# Shaping a minibinder against a Fido domain protein

The target is a Fido domain-containing protein from Lactobacillus crispatus, and the sequence shown may be a single domain of it. The binding site combines helices bearing charged side chains and leucines with loops bearing aromatic rings.

Target sequence: MLYPDKFYLTQDLNRRFARTNLARLIFSDLHFEKTNISLIQTQLVADGLNIERASEKDKERIIRLKRAWQYIINENKVLSLDIELKIHLLLTGYGFRDNLNYKQEEKFFDELMNNDTSTTDKAMTLMYHNMRNQLFWGGNKRTATLAANKLMIDHGAGLINAPLDKWDRWNKLISQYYLTGKMNMLKDWTYENGIQGVVLNNNSDLPKPDINPEDYD

Starting minibinder, 67 residues: SEKEKLIKEIKKYLIIGMKRIKKWLGEKAKKDKDYIHYKKAKNSGVLENSSISSLKIHLENSKEIFD

Folding the sequences together gives this model.
């Protein structure tokens, strides 16, 4: 198996990991828009505080990203092309896709989900396929990223999230993929650098184990 | 018709989106990517070419965003 899952969380733990990191995930996704907003400003707006230093456009982007993340974290329905459209609508407010290729996209989606591949492999493939094929009139990178993360969360595989200090490298690889159609280098890089979960970061983020009283004496 | 009513309601939300961006950006709104897409969705005929079932889903989701 080329890209085995790095994390084996429950869905509930994966949901909690995303919720706990919501401001950071929103802040990361804002980098597709090249804003000047900080992580602290992102947190304050996501918490419902009105900060006058952030532009109204950036505040709206944060609110929409929050709603879209909360939707994919809490939605119990299995990922589908209709869920991808709802993600897009939540992020952009106009929610349109090119219907000329819809049957081809259904076939791709169904074949991908039924392949004998890991959740992480499926999620990376789905994300980059959706980015390049421009399924929507805009917001394709954000929409693709959140759709892939719904698949990851639903199966406890962690999250796909490129580190901010490596964001320029990631965007360069995406641009090369757009030109060539060759996904392998981008998937290799994403697997090595962009898969995150609770076990790698901090044991305080895990549910505490049941402690047997006999173990203290 | 049912379809025409659905399209009219969706266009109200597209107009709200455009007005918000115009309020935030003034004359720069015309160059904003989201503003351009709201306008295209309203004016391009894409709604008129959509199925009633697709329009119902779109309207329900627009209400969730803007209401």
């Amino acid at each position: 198996m080329l890209y085995p899952d790095k994390f084996y969380l429950t869905q509930d733990l994966n949901r909690r990991f995303a919720r706990t990191n919501l401001a950071r995930l929103i802040f990361s996704d804002l980098h597709f828009e090249k804003t000047n907003i900080s992580l602290i400003q992102t947190q304050l707006v996501a918490d419902g505080l009105n900060i006058e230093r952030a532009s109204e456009k950036d505040k709206e982007r944060i609110i929409r990203l929050k709603r879209a993340w909360q939707y994919i974290i809490n939605e119990n329905k299995v990922l589908s092309l209709d869920i991808e459209l709802k993600i897009h609508l939540l992020l952009t407010g106009y929610g349109f896709r090119d219907n000329l290729n819809y049957k081809q996209e259904e076939k791709f989606f169904d074949e991908l989900m039924n392949n004998d591949t890991s959740t992480t492999d499926k999620a990376m493939t789905l994300m980059y396929h959706n980015m390049r094929n421009q399924l929507f009139w805009g917001g394709n990178k954000r929409t693709a990223t959140l759709a892939a993360n719904k698949l990851m969360i639903d199966h406890g595989a962690g999250l796909i999230n490129a580190p901010l200090d490596k964001w320029d490298r990631w965007n360069k690889l995406i641009s090369q993929y757009y030109l060539t159609g060759k996904m392998n280098m981008l998937k290799d890089w994403t697997y090595e650098n962009g898969i995150q979960g609770v076990v790698l970061n901090n044991n305080s983020d895990l549910p505490k184990p049941d402690i047997n009283p006999e173990d203290y004496d | 018709s049912e379809k025409e009513k659905l399209i009219k309601e969706i266009k109200k939300y597209l107009i709200i989106g455009m007005k918000r961006i115009k309020k935030w950006l003034g004359e720069k709104a015309k160059k904003d990517k989201d503003y351009i897409h709201y306008k295209k969705a309203k004016n391009s005929g894409v709604l008129e070419n959509s199925s009633i079932s697709s329009l119902k889903i779109h309207l329900e989701n627009s209400k969730e965003i803007f209401d």

At the start, binder helix 3 lies against target Y94, F96 and W137. Helix 1 reaches target K57 and E60, while helix 4 meets target K86, L89 and L90.

All structures and binding outcomes here are computed predictions, not measurements. Each round makes one mutation in the working design, the best variant so far, and is judged against it.

## Round 1: V46I

Binder V46 sits in a loop and rests against target F96 and W137. With isoleucine in its place, the modelled interface is essentially unchanged. I46 meets the same rings, so the extra carbon probably finds little more to cover. The working design keeps valine.

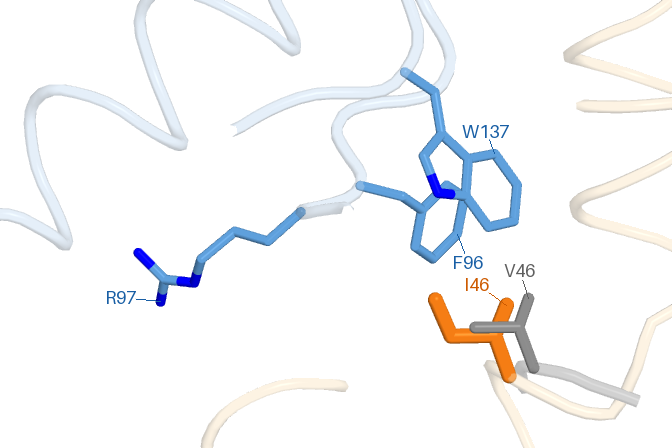
V46I beside target F96, R97 and W137, with the old side chain in gray, the new one in orange and target residues in blue. In every panel, a dashed line is a polar contact in that particular model; the discussion ignores those that don't recur across predictions.

## Round 2: S44N

In binder helix 3, S44 only grazes target W137. Asparagine makes no appreciable difference to the modelled interface. It lies more fully against the tryptophan, but the cost of taking a polar amide away from water may offset that contact. Serine stays.

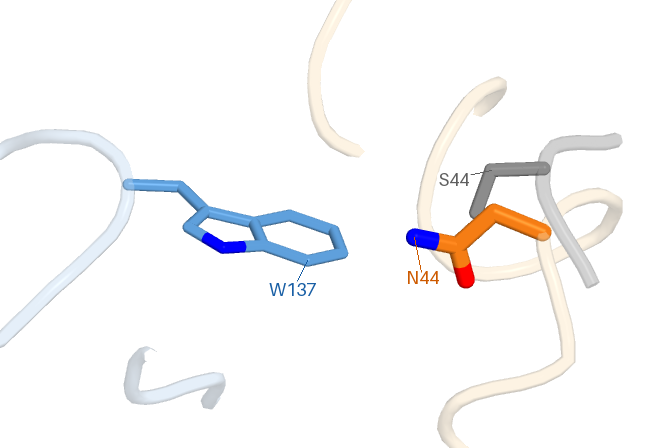
The binder mutation S44N next to target W137.

## Round 3: H37N

Binder H37, in helix 3, lies against target Y94 and W137, hydrogen bonding to the tyrosine and to the tryptophan's backbone. When it becomes asparagine, the modelled interface improves greatly, and H37N enters the working design.

N37 makes the same contacts, so the differences appear elsewhere. Binder D34 now touches and hydrogen bonds to target Y94, and binder H58 bonds to the backbone of target G93, although binder I65 loses its backbone bond to target R67. Removing the bulky ring plausibly lets the surrounding residues settle more comfortably.

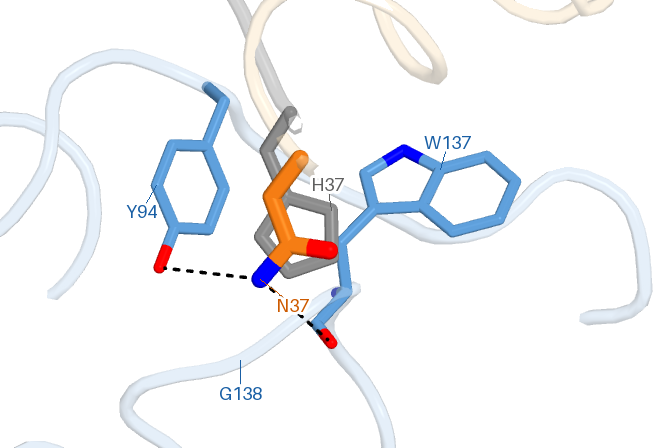
H37N shown with target Y94, W137 and G138.

## Round 4: D34R

D34, early in binder helix 3, forms a salt bridge with target K57 and a hydrogen bond with target Y94. The modelled interface deteriorates sharply with arginine there, so aspartate is retained. This variant cannot be placed reliably on the target, which leaves its contacts unknown. A likely cause is that a long, positive side chain replaces a short, negative one beside a lysine.

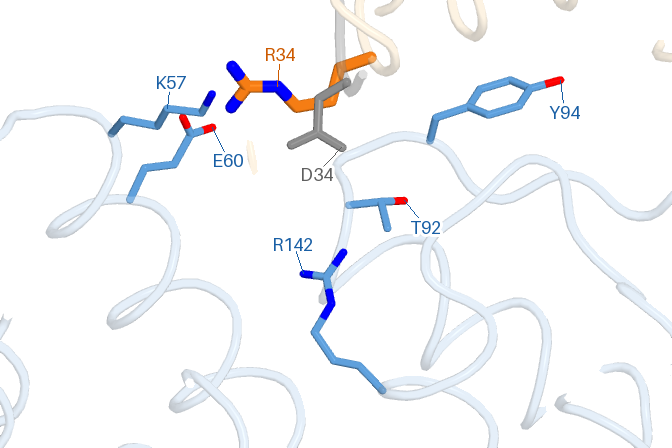
D34R among target K57, E60, T92, Y94 and R142.

## Round 5: A41G

In the working design, the methyl group of A41 in helix 3 touches target Y94. On changing it to glycine, the modelled interface deteriorates. G41 only brushes target F96 and W137, and binder D34 sits less snugly against target K57. Glycine removes a small nonpolar contact and tends to loosen helices, and either effect could contribute. Alanine remains.

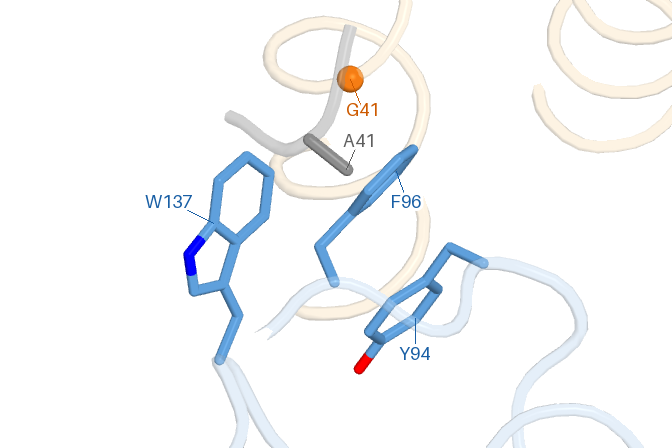
A41G facing target Y94, F96 and W137.

## Round 6: S54I

Binder S54, in helix 4, makes only glancing contact with target L85. With isoleucine, the modelled interface improves by a wide margin, and the mutation is carried forward.

I54 nestles against target L85, F96 and Y102. These side chains form a hydrophobic patch that a small, polar serine can do little to cover. Shielding that patch from water is the probable source of the gain.

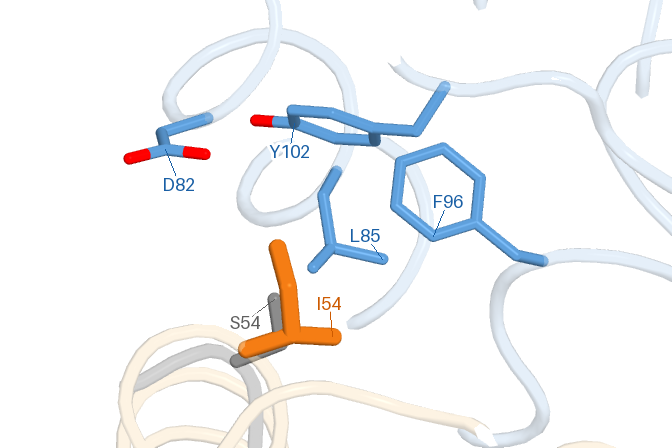
S54I with target D82, L85, F96 and Y102.

## Round 7: A41V

Binder A41, still touching target Y94, now becomes valine. The modelled interface deteriorates severely, and the mutation is dropped. V41 keeps the tyrosine contact and adds target W137, so the contacts alone do not explain the loss. Valine branches close to the backbone and, like glycine, suits a helix less well than alanine does, which may disturb helix 3.

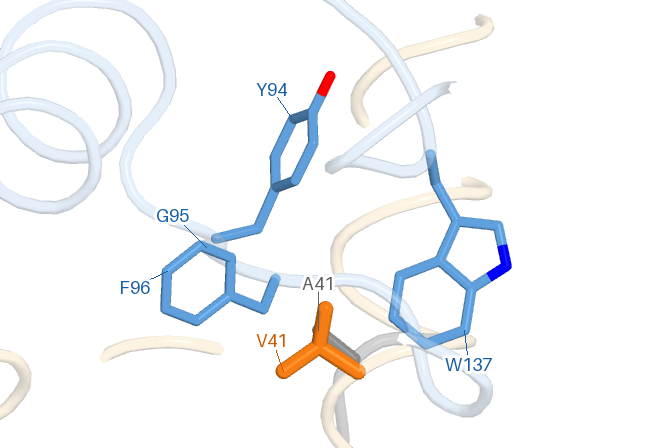
A41V alongside target Y94, G95, F96 and W137.

## Round 8: D32W

D32 lies in the binder loop before helix 3, where it leans on target K57 and forms a salt bridge with it. Tryptophan makes the modelled interface deteriorate greatly, and the working design keeps aspartate. No trustworthy bound arrangement emerges for this variant. The lost charge pair, the added bulk or both may be responsible.

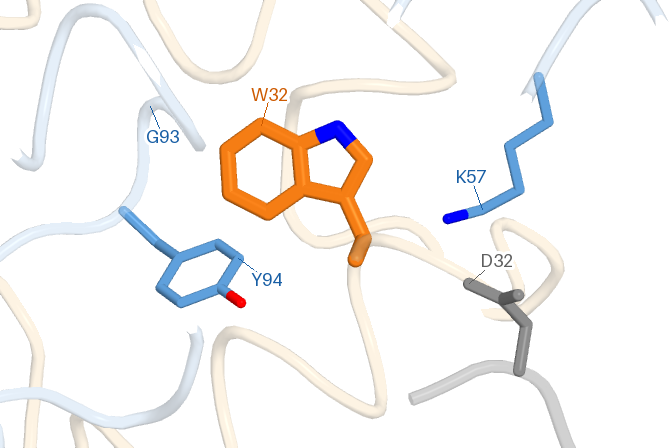
The D32W variant laid onto the earlier design's pose, near target K57, G93 and Y94.

## Round 9: I65T

Near the end of binder helix 4, I65 contacts target L90. The modelled interface holds steady when threonine takes over. T65 merely skims target R64, R67, L89 and L90, and binder D32 eases away from close packing with target K57. The hydrophobic contact at this helix end therefore seems to contribute little. Isoleucine is kept.

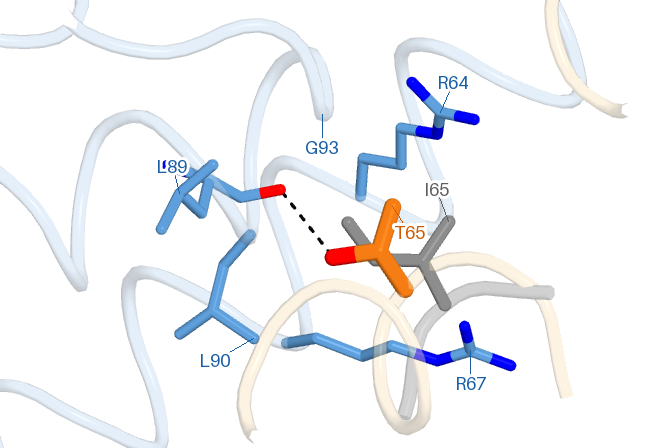
I65T amid target R64, R67, L89, L90 and G93.

## Round 10: H58D

Binder H58, in helix 4, fits against target L89 and Y94 and hydrogen bonds to the backbone of target G93. With aspartate, the modelled interface deteriorates steeply, so histidine stays. The variant's placement is too uncertain to assign contacts. Aspartate is shorter, normally cannot donate a side-chain hydrogen bond and is costly to bury, all of which probably count against it here.

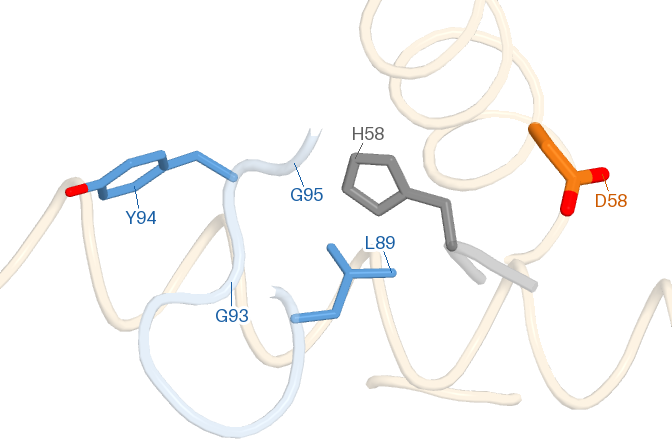
The H58D variant superimposed on the earlier design's pose, with target L89, G93, Y94 and G95.

## Round 11: N61A

One turn further along helix 4, binder N61 lies against target K86 and L89. Trimming it to alanine improves the modelled interface, and N61A joins the working design.

A61 keeps both neighbors. Elsewhere, binder Y38 gains contact with target T92, and binder V46 trades target D98 for F96 while its backbone hydrogen bonds to target N99. Binder D32 loses its close packing with target K57. Alanine favors helices and may suit the leucine and the lysine's carbon chain better than an amide does, though the distant adjustments could also matter.

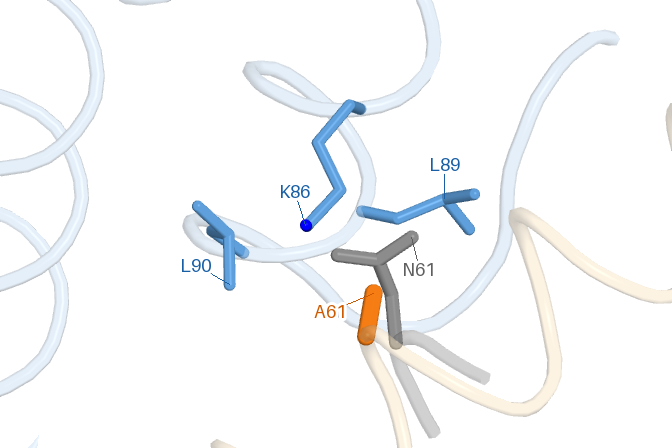
N61A opposite target K86, L89 and L90.

## Round 12: A41E

Glutamate now replaces binder A41, the small neighbor of target Y94. The modelled interface comes out about level, and alanine is retained.

E41 touches target Y94 and W137 and hydrogen bonds to the backbone of target G95. Losses elsewhere, including binder L14 against target Y94 and binder V46 against target F96, may cancel those gains. Size alone evidently does not govern this position. Alanine and glutamate both suit helices better than glycine and valine, which would fit all the results here.

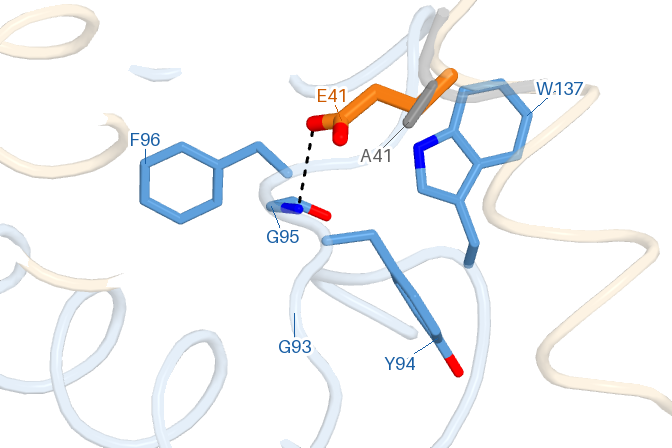
A41E near target G93, Y94, G95, F96 and W137.

## Round 13: N37G

Binder N37 touches target Y94 and W137, with hydrogen bonds to the former and to the backbone of the latter. Removing its side chain leaves the modelled interface much as it was, so asparagine remains.

G37 has only faint contact with either ring. Other contacts shift, with binder I21 reaching target K57 and binder S44 and V46 reaching target D98. The asparagine's hydrogen bonds appear dispensable, suggesting that the gain in round 3 comes mainly from removing histidine.

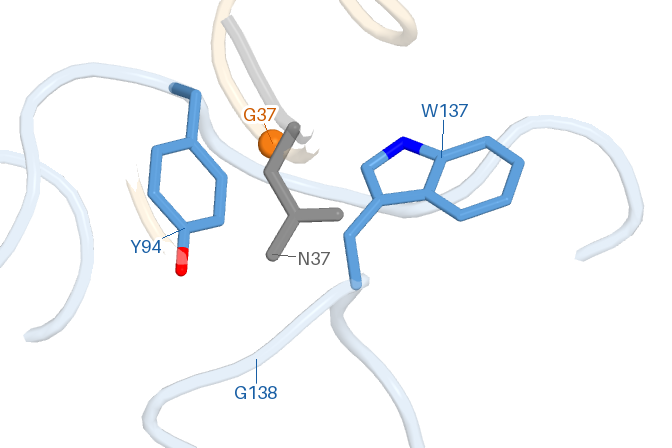
N37G beside target Y94, W137 and G138.

## Round 14: D34N

Binder D34 pairs with target K57 and hydrogen bonds to target Y94, and asparagine offers a similar shape with no charge. The modelled interface deteriorates, and the mutation is set aside.

N34 preserves the tyrosine contact and hydrogen bond but loses the lysine. Among other shifts, binder A41 moves from target Y94 to W137. Together with round 4, this points to negative charge as the useful feature: neutralizing it hurts, and arginine hurts more.

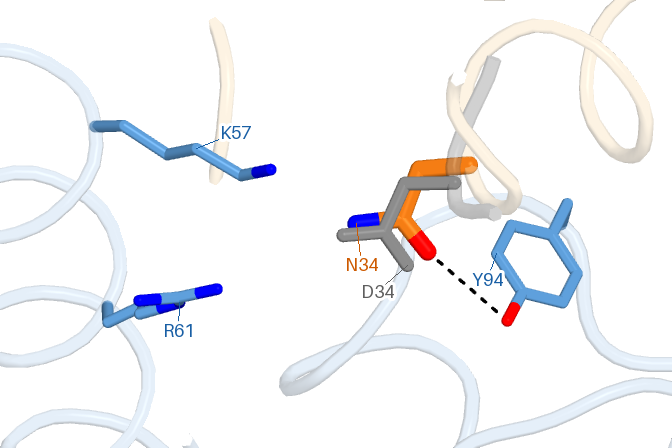
D34N with target K57, R61 and Y94.

## Round 15: Y38V

Y38, in binder helix 3, covers target T92, G93 and Y94 and hydrogen bonds to target R64 and the T92 backbone. With valine, the modelled interface neither improves nor deteriorates noticeably. V38 touches only target Y94, which in turn loses its contacts with binder L14 and D34. The contacts do not explain why so much can be given up at so little cost. Tyrosine stays.

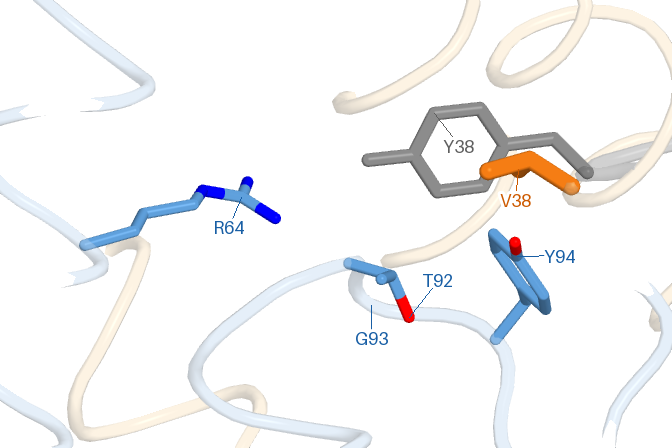
Y38V in front of target R64, T92, G93 and Y94.

## Round 16: N49G

The binder loop residue N49 hydrogen bonds through its backbone to target N99. Glycine has no clear effect on the modelled interface. G49 makes the same bond, which needs no side chain, and that probably explains the tolerance. The working design keeps asparagine.

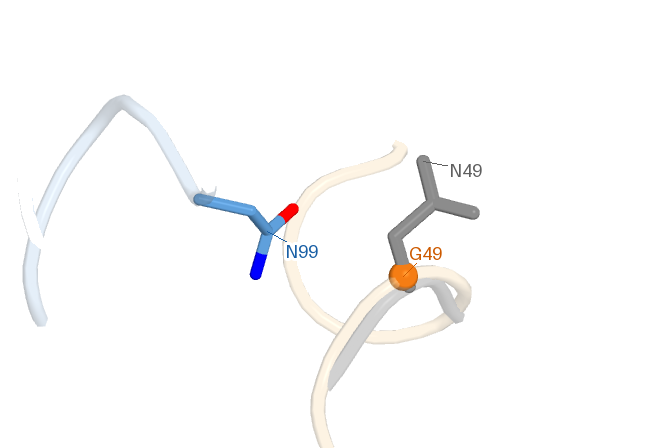
The binder mutation N49G next to target N99.

## The final design

The best design overall is the one from round 11, carrying H37N, S54I and N61A. Its modelled interface improves greatly on the starting one and is predicted with confidence.

Final sequence: SEKEKLIKEIKKYLIIGMKRIKKWLGEKAKKDKDYINYKKAKNSGVLENSSISILKIHLEASKEIFD

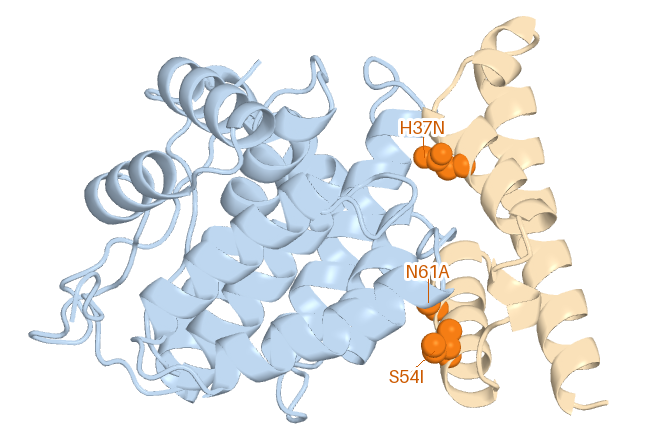
The final complex, with the target in pale blue, the binder in pale orange and side chains that differ from the start as orange spheres.

## What this target wants from a binder

Along binder helix 4, the predictions favor a hydrophobic side chain such as isoleucine at position 54, covering target L85, F96 and Y102. They also favor histidine at 58, against target L89, G93 and Y94, and a compact alanine at 61, beside target K86 and L89.

In and just before helix 3, they favor aspartates at binder positions 32 and 34 to pair with target K57, with the clearer case for charge at 34. Next to target Y94, binder position 37 does better with something smaller than histidine, and 41 with a good helix former such as alanine or glutamate. Binder positions 38, 44, 46, 49 and 65 each tolerate the one alternative tried.

For predicted binding, the choices to avoid are tryptophan at 32, a neutral or positive residue at 34, glycine or valine at 41, and aspartate at 58.